Side-chain replacements in a minibinder against ZapA

The target is the cell division protein ZapA from Siphonobacter, possibly a single domain of it.

Target sequence: MGTNRTIHIQLAGTQYEMTIPKEDELYIREAAKLLNQQMQQLLEKENVHSMHERMTRVMLFCMVTNLKLNALQHQAFAQLEMMDELVNPVLRN

Starting binder sequence: DDDDDDDDELKKFAKFLIKELKKNLKKLEKLAKKIEKVSKKVKKLLKKNPTEETKKLAKKVKKLAKKFKKEEKTLKKAIKFLESLA

Co-folded model of the target and the binder:
């Protein structure tokens, strides 16, 4: 069922060897492509030549993405609370 | 040698980011428990009163469960990746 695959992925100019579940390979390659695009954009379009500054900015992007996920969780929780309000009275009967 | 000082600051920031991601993972685990509880209630309601409205609620809960199970997997992988850098 879960078949593992060893892949080689380029991340910010460094090659990493990873053993992953086969079903994850597409997601990992897409994530690596997005990370590399962010790092390259900082170098080329914003003239951020410092590796430290590029890494710092990518980490900030990760934090912004994490905050957006938190907002989505709050929206989902509100939907579930509304579903509870609909269901609980009927089940009590 | 000068790289050592920059590495220290980057490691401190990575540790802070890991801590914030872990807080969000805890919230996601709490959300998953709420989804499971509501799913059980909706399954009971569907047995008791199988209306189109009840079927729509069951579909909504199932969609939420699938979405946030995927998000949980992604967040765990992100935390593990950042820990390997720190």
């Amino acid at each position: 069922m879960g078949t593992n695959r060893t892949i080689h992925i380029q991340l910010a100019g460094t090659q990493y060897e990873m053993t992953i579940p086969k079903e994850d390979e597409l997601y990992i390659r897409e994530a690596a492509k997005l990370l590399n695009q962010q790092m390259q954009q900082l170098l080329e379009k914003e003239n951020v030549h410092s590796m430290h500054e590029r890494m710092t900015r990518v980490m900030l992007f990760c934090m912004v993405t994490n905050l957006k996920l938190n907002a989505l969780q709050h929206q989902a929780f509100a939907q579930l609370e509304m579903m509870d309000e609909l269901v609980n009275p009927v089940l009590r009967n | 040698d000068d790289d050592d000082d920059d590495d220290d600051e980057l490691k401190k920031f990575a540790k802070f980011l890991i801590k914030e991601l872990k807080k969000n993972l805890k919230k996601l685990e709490k959300l998953a428990k709420k989804i499971e509880k509501v799913s059980k209630k909706v399954k009971k309601l569907l047995k008791k009163n199988p209306t189109e409205e009840t079927k729509k609620l069951a579909k909504k809960v199932k969609k939420l469960a699938k979405k946030f199970k995927k998000e949980e997997k992604t967040l765990k992988k992100a935390i593990k990746f950042l820990e390997s850098l720190a």

Nothing here is measured experimentally: all structures and effects on binding are computational predictions.

1. With the starting binder as the template, this mutant has valine in place of Leu17 and isoleucine in place of Lys41 on helix 1, and tyrosine in place of Leu57 on helix 2. Predicted affinity falls sharply, and no reliable pose emerges. In the template, Leu17 touches target Met59, Cys62 and Met63, and Leu57 meets Met83. Lys41 forms a salt bridge with target Asp84 and a hydrogen bond with Asn88. Isoleucine can make neither, a plausible but unisolated cause.

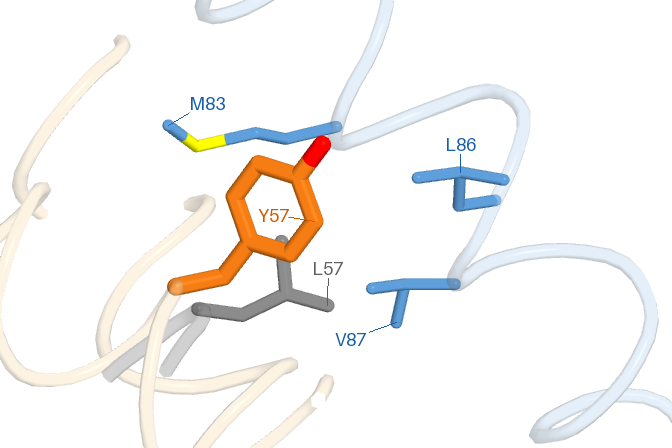
Tyrosine in place of binder Leu57 beside target Met83, Leu86 and Val87, with the old side chain gray, the new one orange and target residues blue. Throughout, dashed lines are the polar contacts of just the one model drawn; some don't hold up in repeat predictions, and the text doesn't count them.

2. Methionine in place of Val38 and tryptophan in place of Val42 on helix 1, with phenylalanine in place of Lys60 on helix 2, lower predicted affinity steeply. Originally, Val38 rests on target Leu80 and Met83, Val42 grazes Val87, and Lys60 lies against Met83. The larger side chains may crowd this patch, but the mutant's pose is too uncertain to tell.

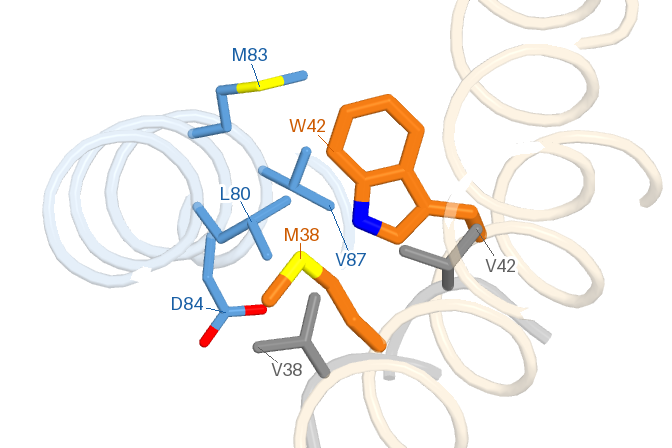
Methionine and tryptophan in place of binder Val38 and Val42, near target Leu80, Met83 and Val87.

3. Leucine in place of Phe81, late in helix 2, leaves predicted affinity essentially unchanged. The ring's contact with target Leu11 gives way to a faint touch on Val58. Binder Leu85 gains target Met55 while binder Asp6 loses His52, changes that may offset each other. The template stays.

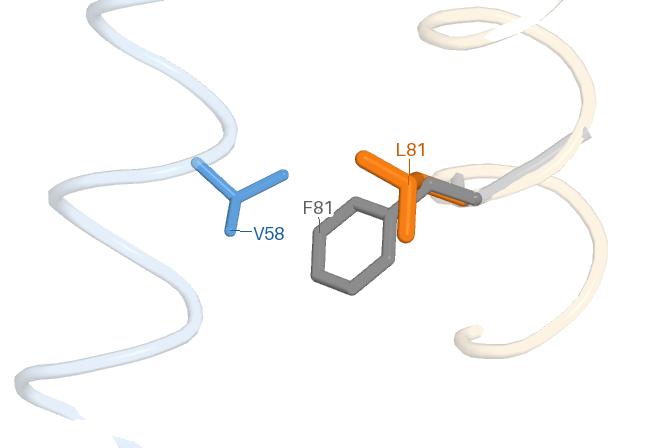
Leucine in place of binder Phe81, beside target Val58.

4. With glutamine in place of Leu45 on helix 1, predicted affinity falls. The leucine sits against target Val87, Val90 and Leu91, whose hydrocarbon side chains offer an amide no hydrogen-bonding partner. That mismatch is a likely explanation, although the mutant cannot be placed with confidence.

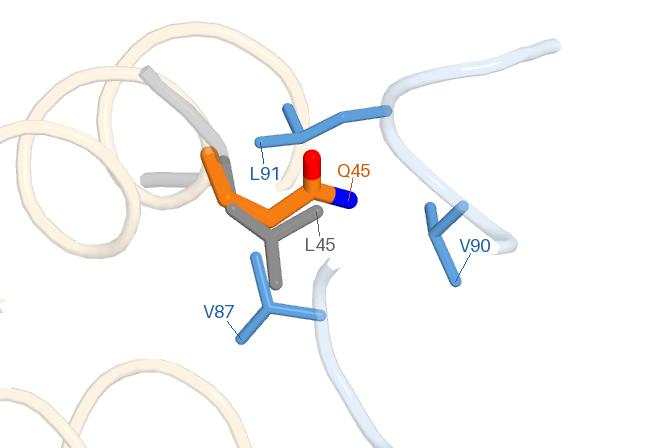
Glutamine in place of binder Leu45, overlaid on the template's pose near target Val87, Val90 and Leu91.

5. Helix 1 takes glutamine in place of Asn24, serine in place of Leu31 and valine in place of Ile35. Predicted affinity falls, and the pose becomes uncertain. In the template, Asn24 hydrogen-bonds to target Asn66, Leu31 covers Gln73, Ala76 and Phe77, and Ile35 meets Leu80. A longer amide could miss its partner, and the smaller side chains could leave gaps.

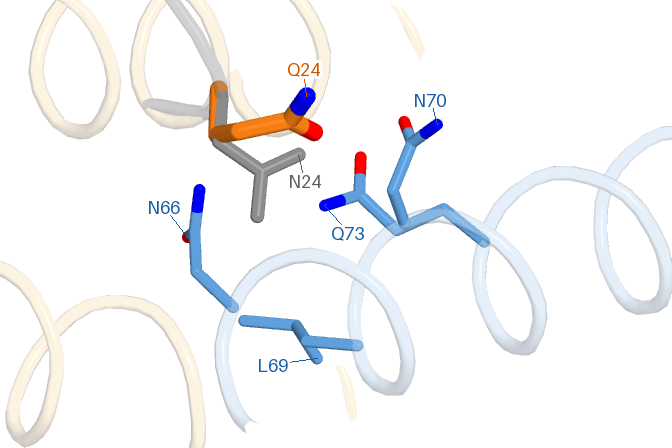
Glutamine in place of binder Asn24, overlaid on the template's pose near target Asn66 and Asn70.

6. Lysine in place of Leu31, midway along helix 1, brings a large fall in predicted affinity. No dependable pose remains. Leucine suits the largely nonpolar surface around target Gln73, Ala76 and Phe77, whereas lysine would bring in a charge with no acidic partner among them. The position appears to need nonpolar packing.

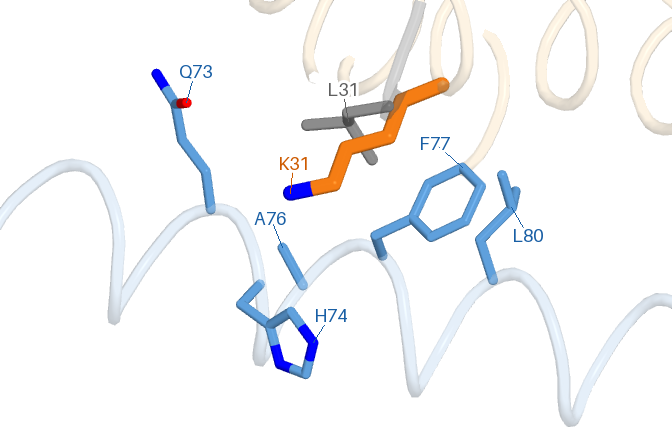
Lysine in place of binder Leu31, near target Gln73, Ala76 and Phe77.

7. This mutant combines valine in place of Leu17 on helix 1 with isoleucine in place of Leu64, glutamine in place of Glu71 and lysine in place of Phe81 on helix 2. Predicted affinity holds about level. The pose shifts, but Val17 keeps target Met59 and Met63 while losing Cys62, Ile64 keeps Leu80, and Gln71 keeps Leu69. Lys81 lies on target Val58 instead of Leu11. The preserved packing may explain the tolerance, and the template is retained.

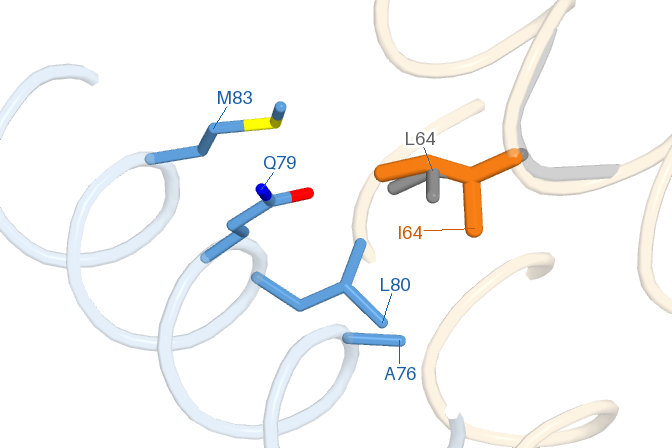
Isoleucine in place of binder Leu64, near target Ala76, Leu80 and Met83.

8. Alanine in place of Glu9 and aspartate in place of Phe13 on helix 1 accompany phenylalanine in place of Leu57 and valine in place of Leu75 on helix 2. Predicted affinity falls, with no trustworthy pose. Glu9 and Leu75 have little contact to lose, but Phe13 and Leu57 rest on target Met59 and Met83, respectively. A carboxylate facing methionine is one possible liability, and a rigid ring at 57 another.

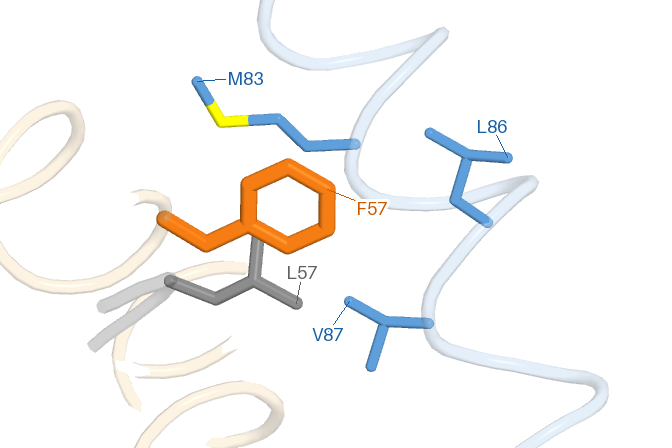
Phenylalanine in place of binder Leu57, near target Met83, Leu86 and Val87.

9. Helix 1 receives tyrosine in place of Leu10, valine in place of Leu21 and isoleucine in place of Lys34, and helix 2 leucine in place of Phe68. The result is a fall in predicted affinity and an unresolved pose. The replacements put at risk Leu10's packing around target His52, Leu21's on Asn66, Lys34's salt bridge to Asp84 and Phe68's cover of Leu72, Gln73 and Ala76. Their effects cannot be separated.

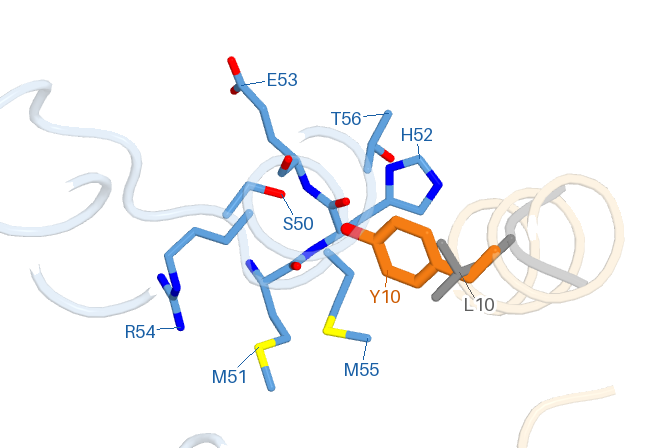
Tyrosine in place of binder Leu10, overlaid on the template's pose near target His52 and Met55.

10. With tyrosine in place of Leu85, at the end of helix 2, predicted affinity rises. The leucine only brushes target Tyr16, whereas the new ring settles on Met55 and Met59, and binder Phe68 gains target Leu69. Flexible methionine side chains fit well against aromatic rings, which probably accounts for the gain. This mutant becomes the template.

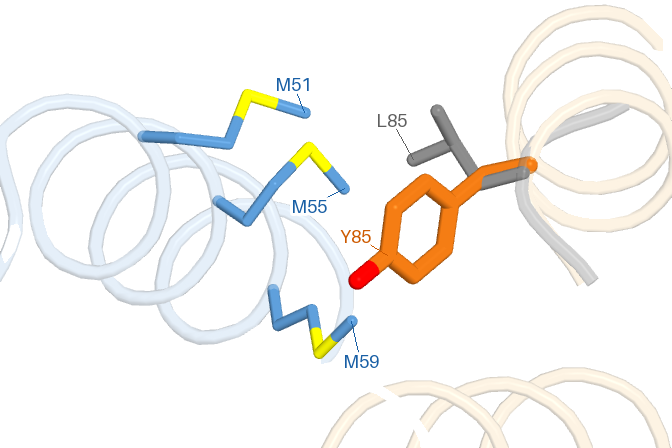
Tyrosine in place of binder Leu85, near target Met51, Met55 and Met59.

11. Valine in place of Leu17, glycine in place of Leu28 and aspartate in place of Lys43, all on helix 1, raise predicted affinity. Val17 keeps target Met59 and Met63 but not Cys62, Gly28 largely gives up leucine's contact with Gln73, and position 43 still has no steady partner. Binder Glu20 and Lys48 gain backbone-mediated hydrogen bonds with target Asn66 and Asn93, while binder Tyr85 loses Met59. The contacts do not clearly explain the rise. All three replacements enter the template.

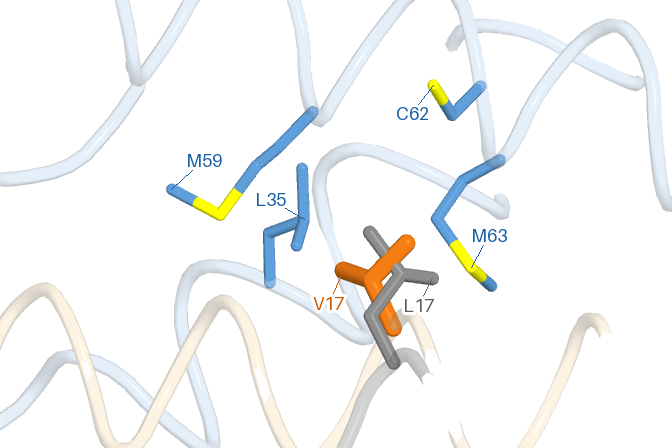
Valine in place of binder Leu17, near target Met59, Cys62 and Met63.

12. On helix 1, aspartate in place of Glu9, leucine in place of Glu20 and serine in place of Leu31 make predicted affinity fall sharply. Asp9 merely grazes target Leu42, and Leu20 keeps Met63 but lacks the hydrogen bond to Asn66. Ser31 hardly reaches target Gln73 and Phe77, and binder Lys27 loses its bond to Asn70. The poorer packing at 31 fits the earlier results there, though it need not be the sole cause.

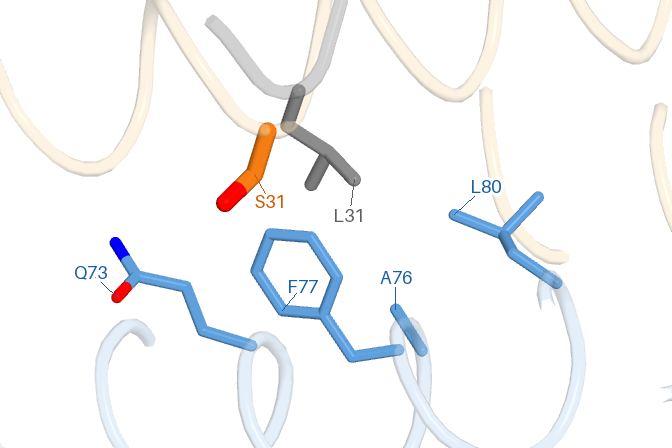
Serine in place of binder Leu31, near target Gln73, Ala76 and Phe77.

13. This mutant has isoleucine in place of Leu10, methionine in place of Ile35 and phenylalanine in place of Leu45 on helix 1, plus valine in place of Phe68 on helix 2. Predicted affinity falls a long way. Ile10 adds target Met55 and Met35 keeps Leu80, but Phe45 loses Leu91. Val68 retains only target Leu72, giving up Leu69, Gln73 and Ala76. Removing the broad ring at 68 is a likely contributor.

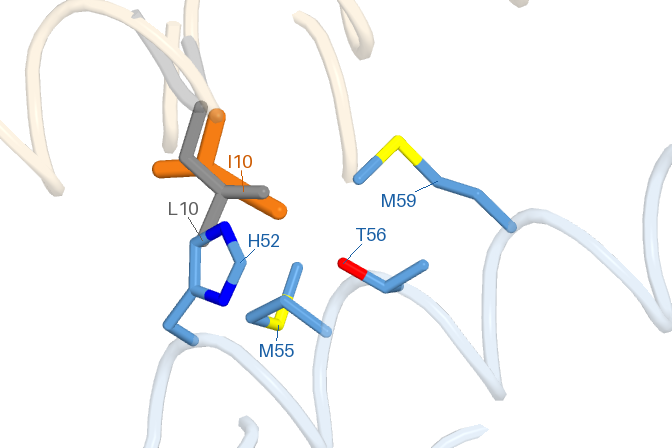
Isoleucine in place of binder Leu10, near target His52, Met55 and Met59.

14. Tyrosine in place of Leu10, leucine in place of Phe13 and alanine in place of Leu45 on helix 1 join leucine in place of Lys60 on helix 2. Predicted affinity rises. Tyr10 keeps target His52 but loses Met59, while Leu13 keeps Met59 and sheds Gln38 and Met39. Ala45 still meets target Val87, Val90 and Leu91, and Leu60 offers Met83 a fully nonpolar neighbor. Binder Asp3 gains a salt bridge to target Lys45 and binder Asp7 a hydrogen bond to His52, although binder Lys34 loses its bridge to Asp84. The gain belongs to the set, which forms the new template.

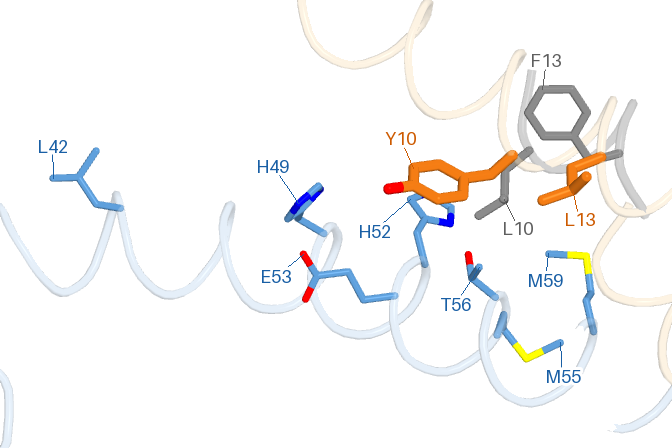
Tyrosine and leucine in place of binder Leu10 and Phe13, near target His52, Met55 and Met59.

15. Phenylalanine in place of Leu75 on helix 2 lowers predicted affinity. Where leucine just brushes target Asn66 and Leu69, the ring presses on both and on Thr65. Farther away, binder Asp6 takes over the bridge to target Lys45 from Asp3, and binder Asp7 stops packing on His52. The extra bulk may unsettle the binder's seating, so added local contact is no guarantee of improvement.

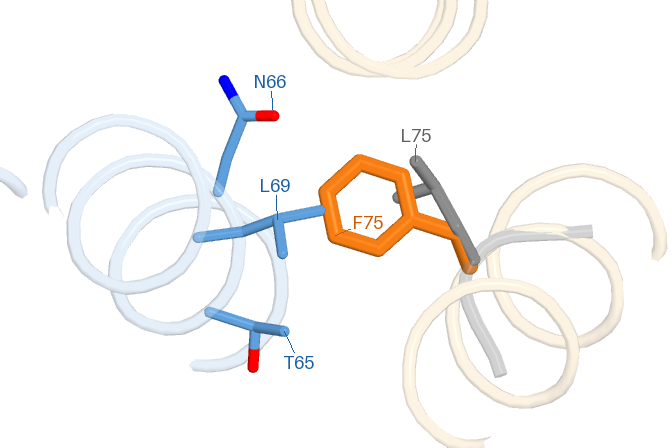
Phenylalanine in place of binder Leu75, near target Thr65, Asn66 and Leu69.

16. Helix 1 takes glycine in place of Asp7, aspartate in place of Glu20 and glutamate in place of Lys41, and helix 2 phenylalanine in place of Leu75. The fall in predicted affinity is steep, leaving no credible pose. Glycine removes the side chain that meets target His52, and Asp20 has less reach toward Met63. Glu41 would probably repel its former partner, target Asp84, and Phe75 is already unfavorable alone.

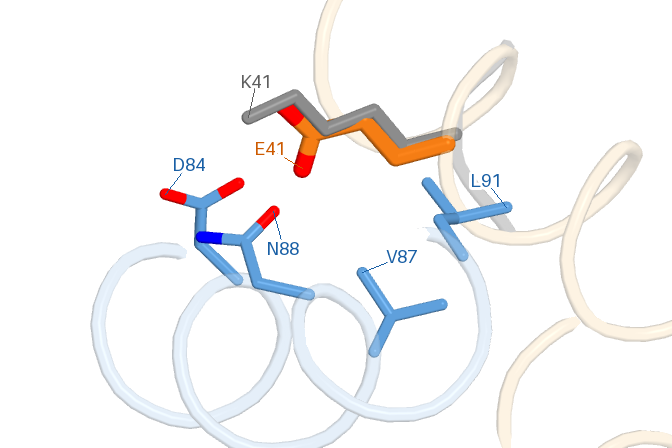
Glutamate in place of binder Lys41, overlaid on the template's pose near target Asp84 and Asn88.

17. With histidine in place of Asn24, phenylalanine in place of Lys27 and tyrosine in place of Ile35 on helix 1, and tyrosine in place of Leu57 on helix 2, predicted affinity falls heavily. The pose is again uncertain. The template's Asn24 and Lys27 hydrogen-bond to target Asn66 and Asn70, while Ile35 meets Leu80 and Leu57 meets Met83 and Leu86. Rings could both disrupt these bonds and crowd the packing.

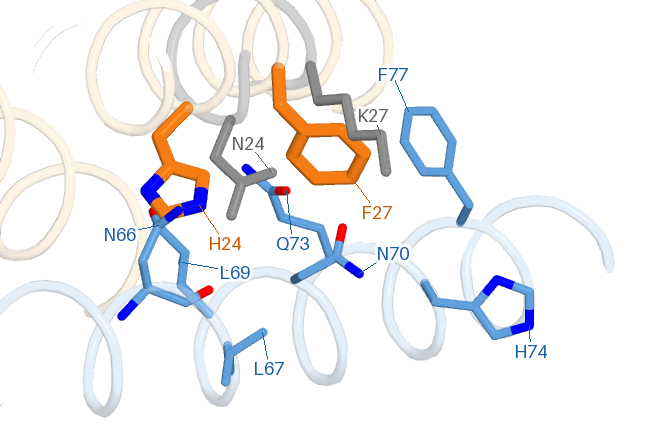
Histidine and phenylalanine in place of binder Asn24 and Lys27, overlaid on the template's pose near target Asn66, Asn70 and Gln73.

18. Methionine in place of Phe16, serine in place of Ala45 and leucine in place of Lys48 on helix 1 come with valine in place of Leu64 on helix 2. Predicted affinity falls sharply. Met16 trades a faint touch on target Met63 for Gln38, Ser45 keeps only Val87, and Val64 loses Leu80. Leu48 cannot reproduce lysine's hydrogen bonds to the backbone of target Val90, Leu91 and Asn93. Together these losses probably loosen the hold on the target's C-terminal end.

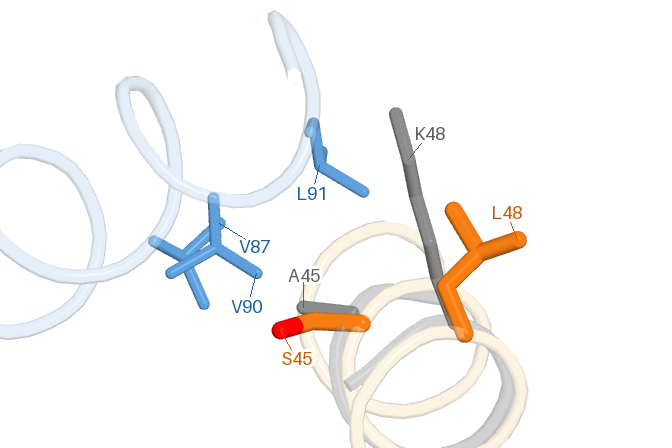
Serine and leucine in place of binder Ala45 and Lys48, near target Val87, Val90 and Leu91.

The best design is mutant 14, with a confidently modelled interface and a predicted affinity far above that of the start. It carries Tyr10, Leu13, Val17, Gly28, Asp43, Ala45, Leu60 and Tyr85.

Final binder sequence: DDDDDDDDEYKKLAKFVIKELKKNLKKGEKLAKKIEKVSKKVDKALKKNPTEETKKLAKLVKKLAKKFKKEEKTLKKAIKFLESYA

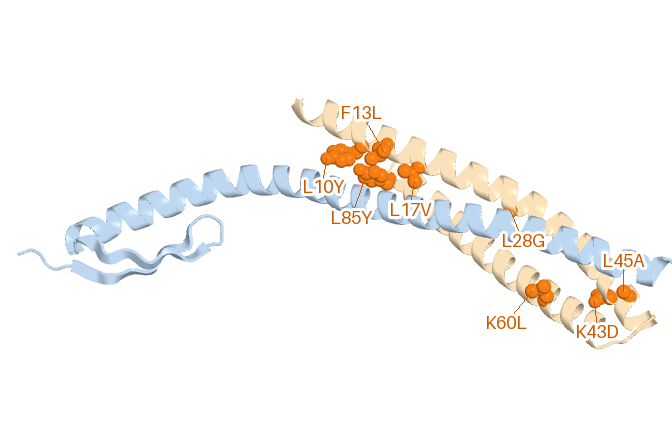
The final complex, with the target pale blue, the binder pale orange and side chains that differ from the start as orange spheres.

The predictions favor a binder that follows the target's helical surface with closely fitted nonpolar side chains. The clearest evidence, from single replacements, supports leucine at binder position 31 against target Ala76 and Phe77, a nonpolar residue at 45 against Val87, Val90 and Leu91, where alanine suffices, and tyrosine at 85 near Met55. The final model also uses aliphatic residues at 13 and 17 against target Met59 and Met63, and at 35, 38, 57, 60 and 64 around Leu80 and Met83, with phenylalanine at 68 spanning Leu69 to Ala76.

On the weaker evidence of combined replacements, the predictions also favor keeping the polar partners: binder Asn24 and Lys27 for target Asn66 and Asn70, Lys41 for Asp84 and Asn88, Lys48 for the terminal backbone, and Asp7 for His52. Position 81 appears tolerant. They disfavor charged or polar side chains at 31 and 45 and phenylalanine at 75, and, less certainly, rings at 57, a small residue at 68 and an acid at 41.